# Substitutions in a minibinder against a Gemmata protein

The target is a carboxypeptidase regulatory-like domain-containing protein from Gemmata, possibly a single domain of it.

Target sequence: MTRFIRPAVLVAILALAGCGEPTTDVSGKVTYRGKPVAFGTVVVLDAAGAPKSGAIQPDGTYRVSGVRPGPVKVAVSSPPPPGSEPPRKSAGGRDSDDDKPPPNVPPAAPEVIKSWFPIPDKYGDPNKSELTGEAKSGQPLDIDLK

Starting minibinder sequence: SEEEESIENFLEELKRQMYSIKQQAKEYKKRHKHSHDKEEIEEYMYFYKREYRNLQRQYYLLERYLKKLQQ

Every structure here, and every rise, fall or lack of change in binding, is a computational estimate rather than a measurement.

## F10Y

Carrying F10Y, the binder is predicted to bind far worse than the parent sequence, at this point the starting design. Phe10, in the binder's first helix, rests against the target's Thr41, Ser53 and Gly54. Tyrosine adds only a hydroxyl, yet the mutant cannot be placed reliably on the target. The site may have no room for a longer side chain.

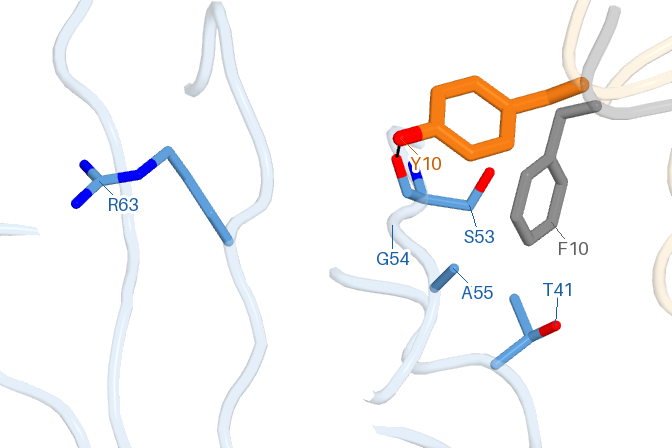
F10Y near target Thr41, Ser53 and Gly54, with the old side chain in gray, the new one in orange and target residues in blue. Dashes in these pictures mark polar contacts in a single prediction; only those that persist from model to model count as bonds in the text.

## Q58L

As a result of Q58L, much of the predicted affinity is lost. Gln58, in the binder's second helix, hydrogen-bonds to target Thr41 and lies against Val43. Leucine cannot make that bond, and no dependable binding arrangement emerges. In this particular sequence, the bond may help hold the binder in position.

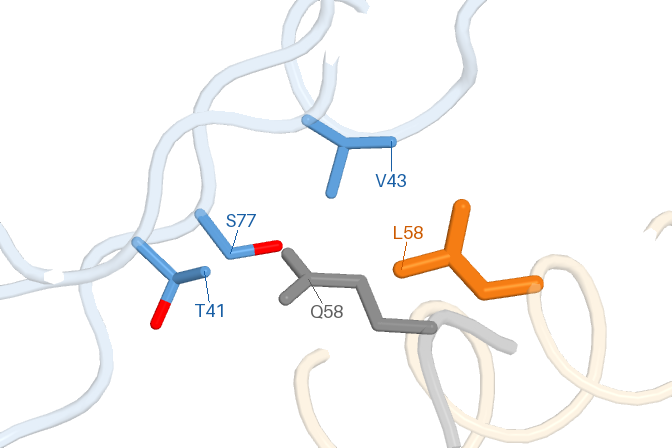
Q58L with target Thr41, Val43 and Ser77.

## L61Y

As for L61Y, the binder ends up binding much worse in the prediction. Leu61, in the second helix, makes a nonpolar contact with Pro51 on a target strand. With tyrosine the modelled complex becomes uncertain, perhaps because a broad, rigid ring cannot settle where leucine does.

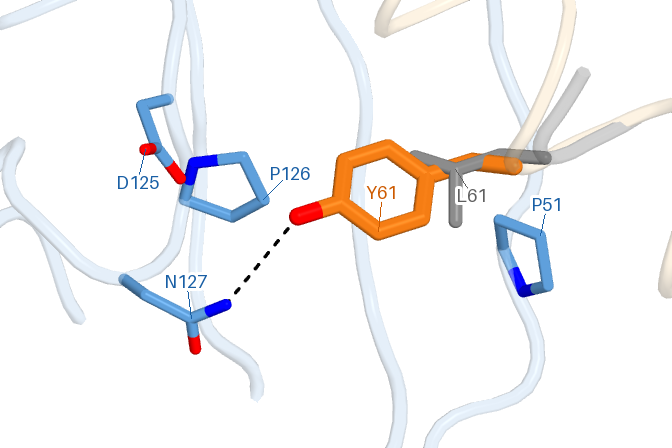
L61Y with target Pro51, Asp125, Pro126 and Asn127.

## Q24F

With Q24F, the binder's computed binding is severely impaired relative to the parent sequence. Gln24 reaches from the first helix to hydrogen-bond with the target backbone at Pro80 and Pro81. Phenylalanine offers no hydrogen-bond donor, and the mutant finds no convincing position. Even a proline-rich loop exposes backbone carbonyls, which probably explains why an amide suits this spot.

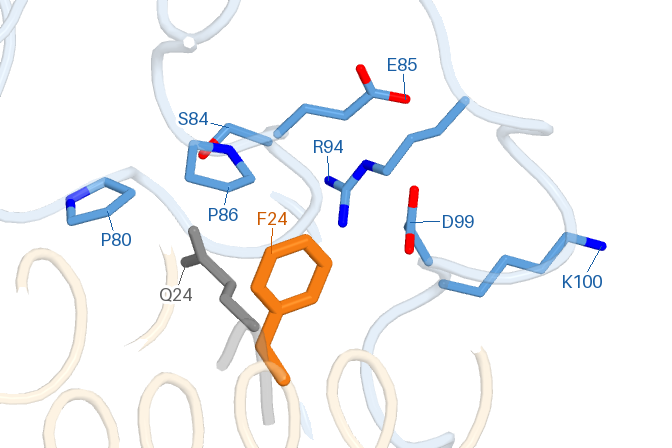
Q24F beside target residues including Pro80, Ser84, Glu85 and Pro86.

## D37W

D37W leads to a loss of predicted affinity. Asp37, in the loop between the binder's helices, forms a salt bridge with target Lys89, whereas the uncharged tryptophan only grazes that lysine. Elsewhere, binder Gln17, Tyr19 and Tyr65 lose contact with target Phe39, Pro103 and Lys52, respectively. The added bulk apparently does not make up for the missing charge pair.

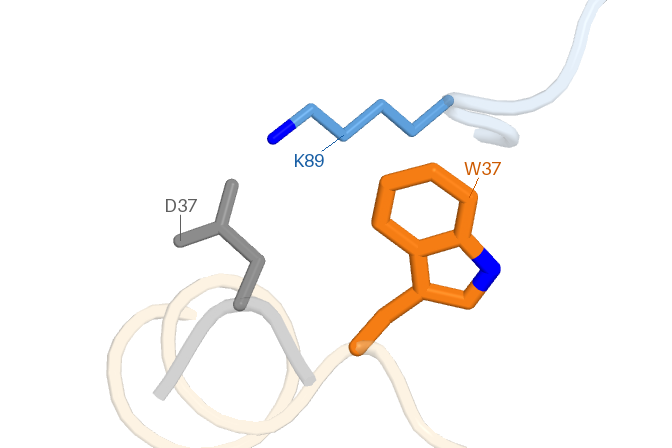
D37W with target Lys89.

## E3L

As for E3L, the binder is expected to bind far more weakly. Glu3, near the start of the first helix, makes a salt bridge with target Lys52. Leucine removes the negative charge, and the mutant has no trustworthy bound structure. This charge pair may secure one end of the interface.

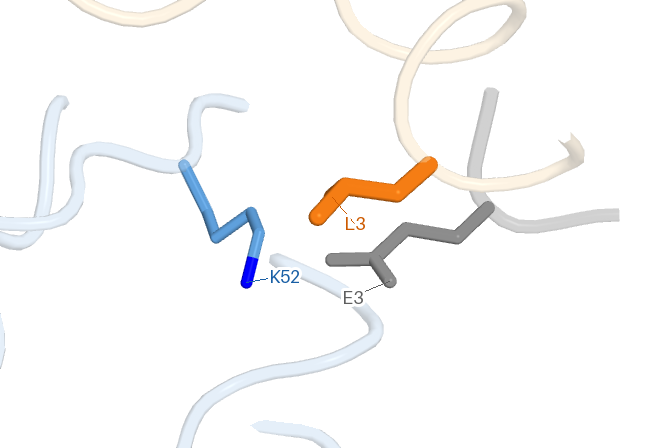
E3L with target Lys52.

## E51L

Carrying E51L, the binder falls far below the parent sequence in predicted binding. Glu51, in the second helix, sits against target Pro79 and Pro80. Leucine might seem a natural partner for proline rings, but the mutant's placement is unresolved, and the contacts do not explain why. So many different substitutions upset the starting complex that it may be only marginally stable.

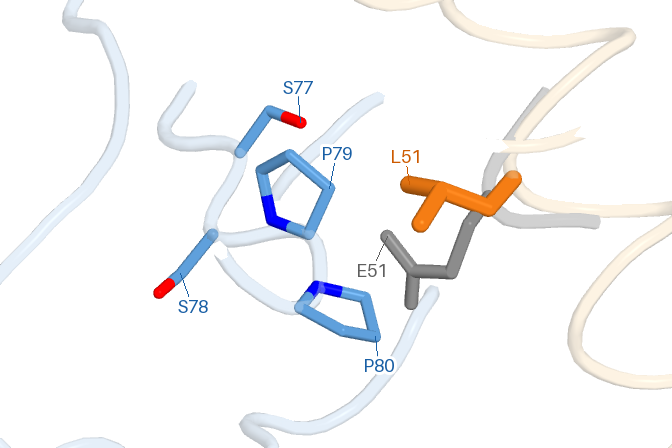
E51L near target Ser77, Ser78, Pro79 and Pro80, with the mutant laid onto the parent's pose.

## F10S

As a result of F10S, predicted affinity rises greatly. The ring that lay against target Thr41, Ser53 and Gly54 gives way to a small hydroxyl that hydrogen-bonds to Ser53. Binder Gln58 also changes partners, leaving Thr41 for target Ser77 and the backbone of Gly124, while binder Tyr19 and Tyr65 let go of target Pro103 and Lys52.

Taken with F10Y, this suggests that an aromatic ring crowds the target strands, while serine fits and finds a polar partner. The F10S mutant becomes the parent sequence.

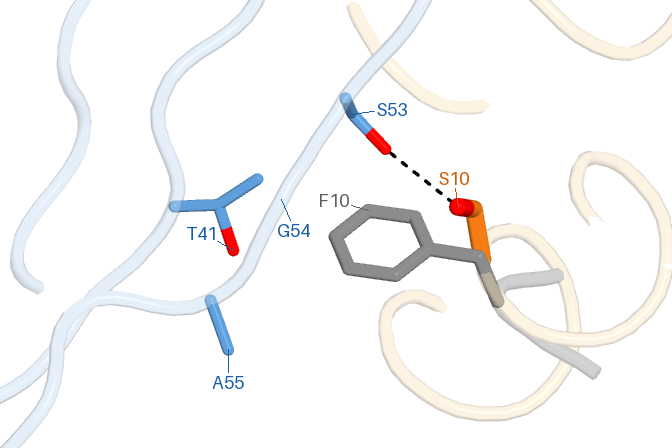
F10S with target Thr41, Ser53, Gly54 and Ala55.

## K30T

As for K30T, the modelled binder ends up binding about as well as before. In the parent sequence, Lys30 of the first helix forms a salt bridge with target Asp99, while the shorter threonine merely brushes Gly93, Asp95 and Asp98. Lys30 pairs with Asp97 in the starting design, and a salt bridge that switches partners so readily may contribute little. The substitution is not kept.

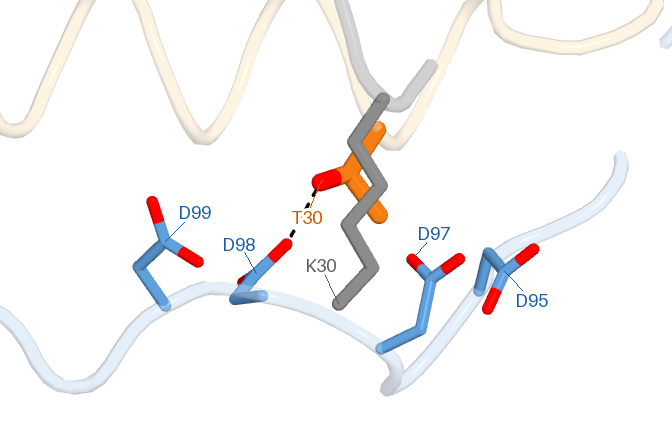
K30T with target Asp95, Asp97, Asp98 and Asp99.

## L61F

With L61F, predicted binding is drastically impaired compared with the parent sequence. Binder Leu61 now nestles against both Leu45 and Pro51 of the target, and phenylalanine leaves the complex without a well-defined arrangement. Since tyrosine also fares badly here, the likely difficulty is the size and shape of the ring the two share, more than tyrosine's hydroxyl.

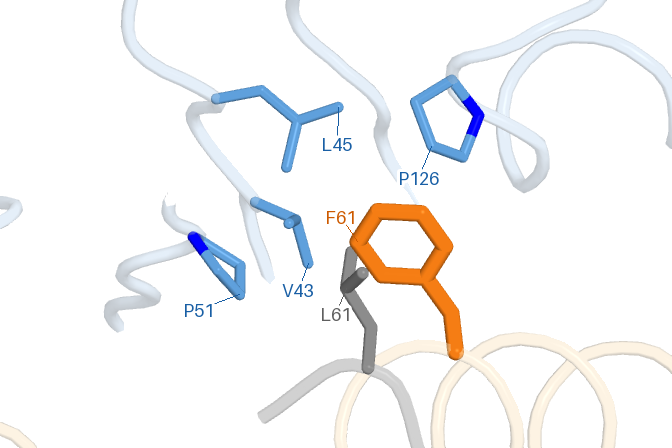
L61F with target Val43, Leu45, Pro51 and Pro126.

## I21V

Following I21V, computed affinity is neither gained nor lost. Ile21, in the first helix, lies against target Pro79 and Pro80, and valine, one carbon smaller, scarcely reaches them. Binder Gln17 and Ser20 also lose their contacts with target Phe39 and Pro82. Snug packing here seems less important than the structure would suggest, though the parent sequence keeps isoleucine.

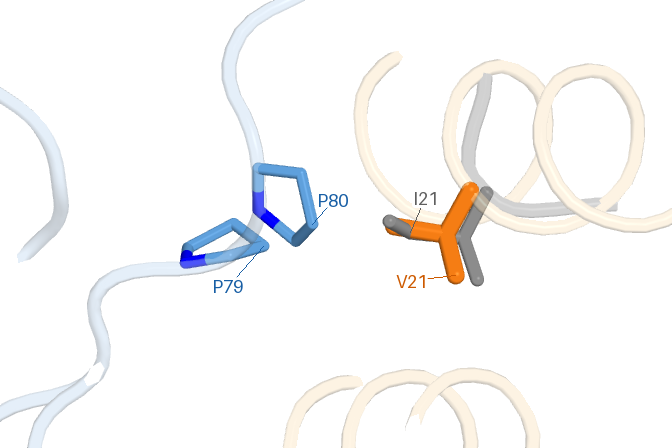
I21V with target Pro79 and Pro80, the old binder laid onto the new pose.

## Q58L alongside Ser10

As for Q58L in the present parent sequence, the binder is predicted to end up binding better. Gln58 here touches target Val43 and hydrogen-bonds to Ser77 and the Gly124 backbone. Leucine gives up those bonds but keeps the Val43 contact, and binder Leu14 comes to rest against target Thr41.

The same substitution causes a large predicted loss in the starting design, and the two backgrounds differ only at position 10. Plausibly, with Ser10 the binder no longer relies on glutamine for positioning and can profit from a nonpolar match to valine. This mutant, with F10S and Q58L, becomes the parent sequence.

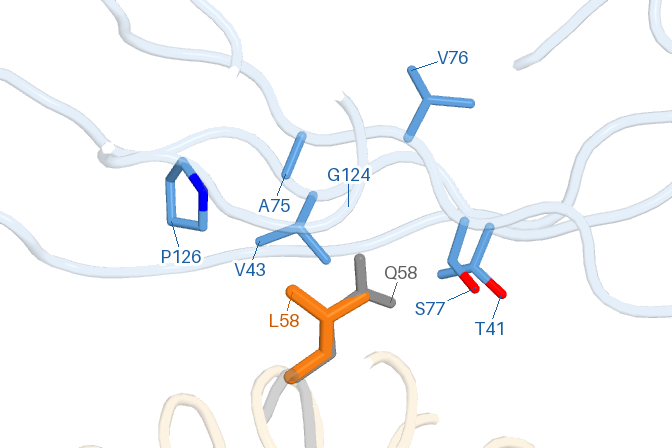
Q58L among target residues including Thr41, Val43, Ser77 and Gly124.

## N54K

Carrying N54K, the binder is essentially unchanged from the parent sequence in predicted binding. Asn54, in the second helix, hydrogen-bonds to target Asp121, and lysine replaces this with a salt bridge to the same residue. However, binder Glu51 now lies near the like-charged Asp121.

Binder Ser20 and Gln23 gain contacts with target Val105 and Pro103, while binder Leu14, Tyr44 and Phe47 lose theirs with Thr41, Pro87 and Trp116. The gains and losses may cancel, and Asn54 stays.

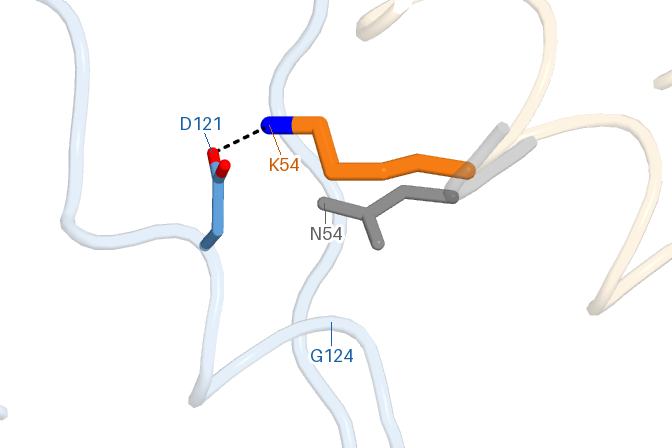
N54K with target Asp121 and Gly124.

## L14K

As a result of L14K, the binder loses affinity in the prediction. Leu14, in the first helix, covers target Thr41, whereas lysine only skims Ser53, and the whole binder shifts. Binder Tyr44 and Tyr48 gain contact with target Pro80, and Phe47 with Pro118, but the links from binder Glu3 to target Lys52 and from Ser10 to Ser53 both break. A nonpolar residue at position 14 probably helps keep this helix seated on the strands.

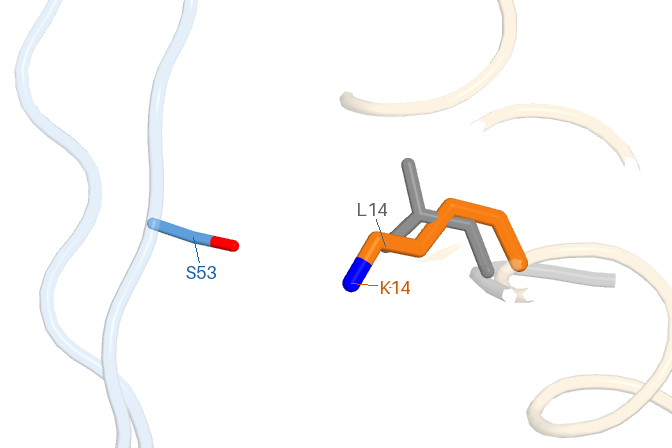
L14K with target Ser53, the old binder laid onto the new pose.

## E51H

As for E51H, the binder is expected to bind much as before. Glu51 touches target Pro80 in the parent sequence, and histidine touches both Pro79 and Pro80. Meanwhile, binder Arg31 stops leaning on target Arg88, and binder Asn54 loses its hydrogen bond to Asp121.

A negative charge thus seems dispensable at position 51. Histidine may be tolerated better than leucine because it is polar, but the two are tested in different backgrounds, so this is uncertain. Glu51 is retained.

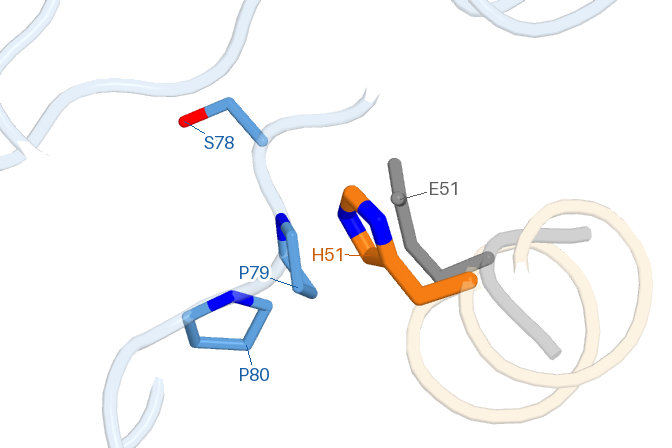
E51H with target Ser78, Pro79 and Pro80.

## K30H

With K30H, modelled binding stays level with that of the parent sequence. By now binder Lys30 has no consistent partner on the target, and histidine makes only a glancing contact with Asp99. As with K30T, the result suggests that this position matters little. The substitution is not carried forward.

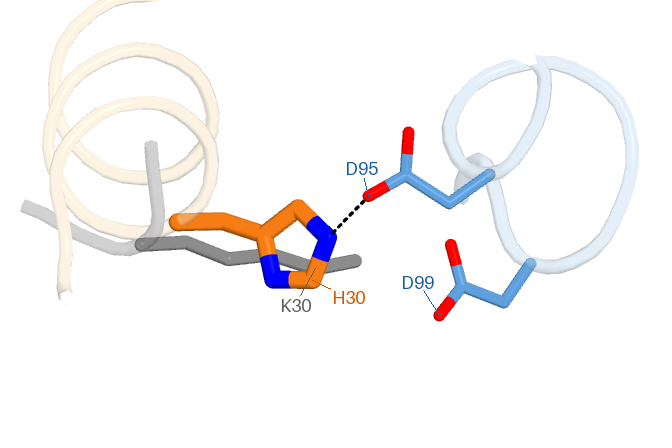
K30H with target Asp95 and Asp99.

## Q17H

Q17H brings no real gain or loss in predicted affinity. Gln17, in the first helix, lies against Phe39 in a target loop, and histidine does the same. Both have flat, polar ends that can rest on an aromatic ring, which may make them interchangeable here. The parent sequence keeps glutamine.

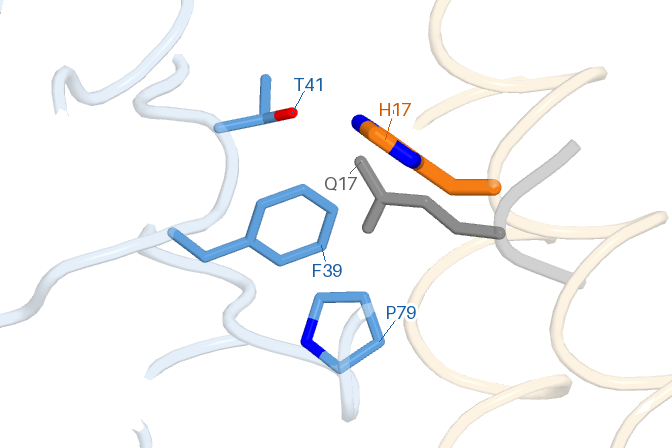
Q17H with target Phe39, Thr41 and Pro79.

## E27R

As for E27R, the binder's computed binding ends up about the same. Glu27, in the first helix, forms a salt bridge with target Lys100. Arginine reverses the charge and makes only faint contact with Ser84, Pro86 and Lys100. Since even a reversal is tolerated, this bridge to a target loop probably adds little. The substitution is not adopted.

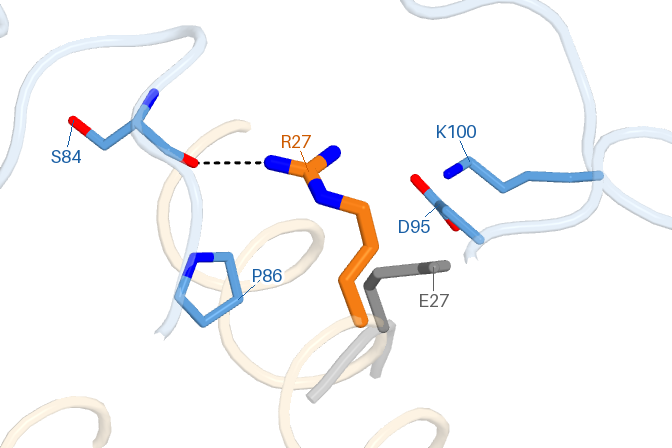
E27R with target Ser84, Pro86, Asp95 and Lys100.

## The final design

The best design overall carries F10S and Q58L. It is predicted to bind far better than the starting design, and its interface is modelled with confidence.

Final sequence: SEEEESIENSLEELKRQMYSIKQQAKEYKKRHKHSHDKEEIEEYMYFYKREYRNLQRLYYLLERYLKKLQQ

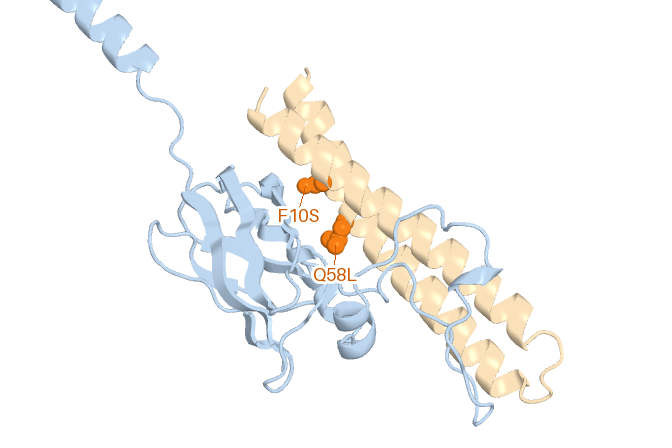
The final complex, with the target in pale blue, the binder in pale orange and the side chains that differ from the start as orange spheres.

## What this target wants from a binder

The predictions favor a close fit to the target's strands. That means a small, polar serine at binder position 10 for Ser53, and leucines at 14, 58 and 61 for Thr41, Val43 and the Leu45–Pro51 patch. Leu58 is favored only once Ser10 has replaced Phe10.

Around this core, the predictions favor acidic residues at binder positions 3 and 37, facing target Lys52 and Lys89, and a hydrogen-bond donor at 24 for the backbone of Pro80 and Pro81. Each of these rests on a single substitution in the starting design. Binder Phe47, Arg50 and Arg57 also meet target Trp116, Asp121 and Asp125, but their importance is untested.

Positions 17, 21, 27, 30 and 54 accept the substitutions tried without predicted benefit, as does 51 with histidine. The predictions argue against aromatic rings at 10, 24, 37 and 61, lysine at 14, and leucine at 3 or 51, at least in the backgrounds where each is tested.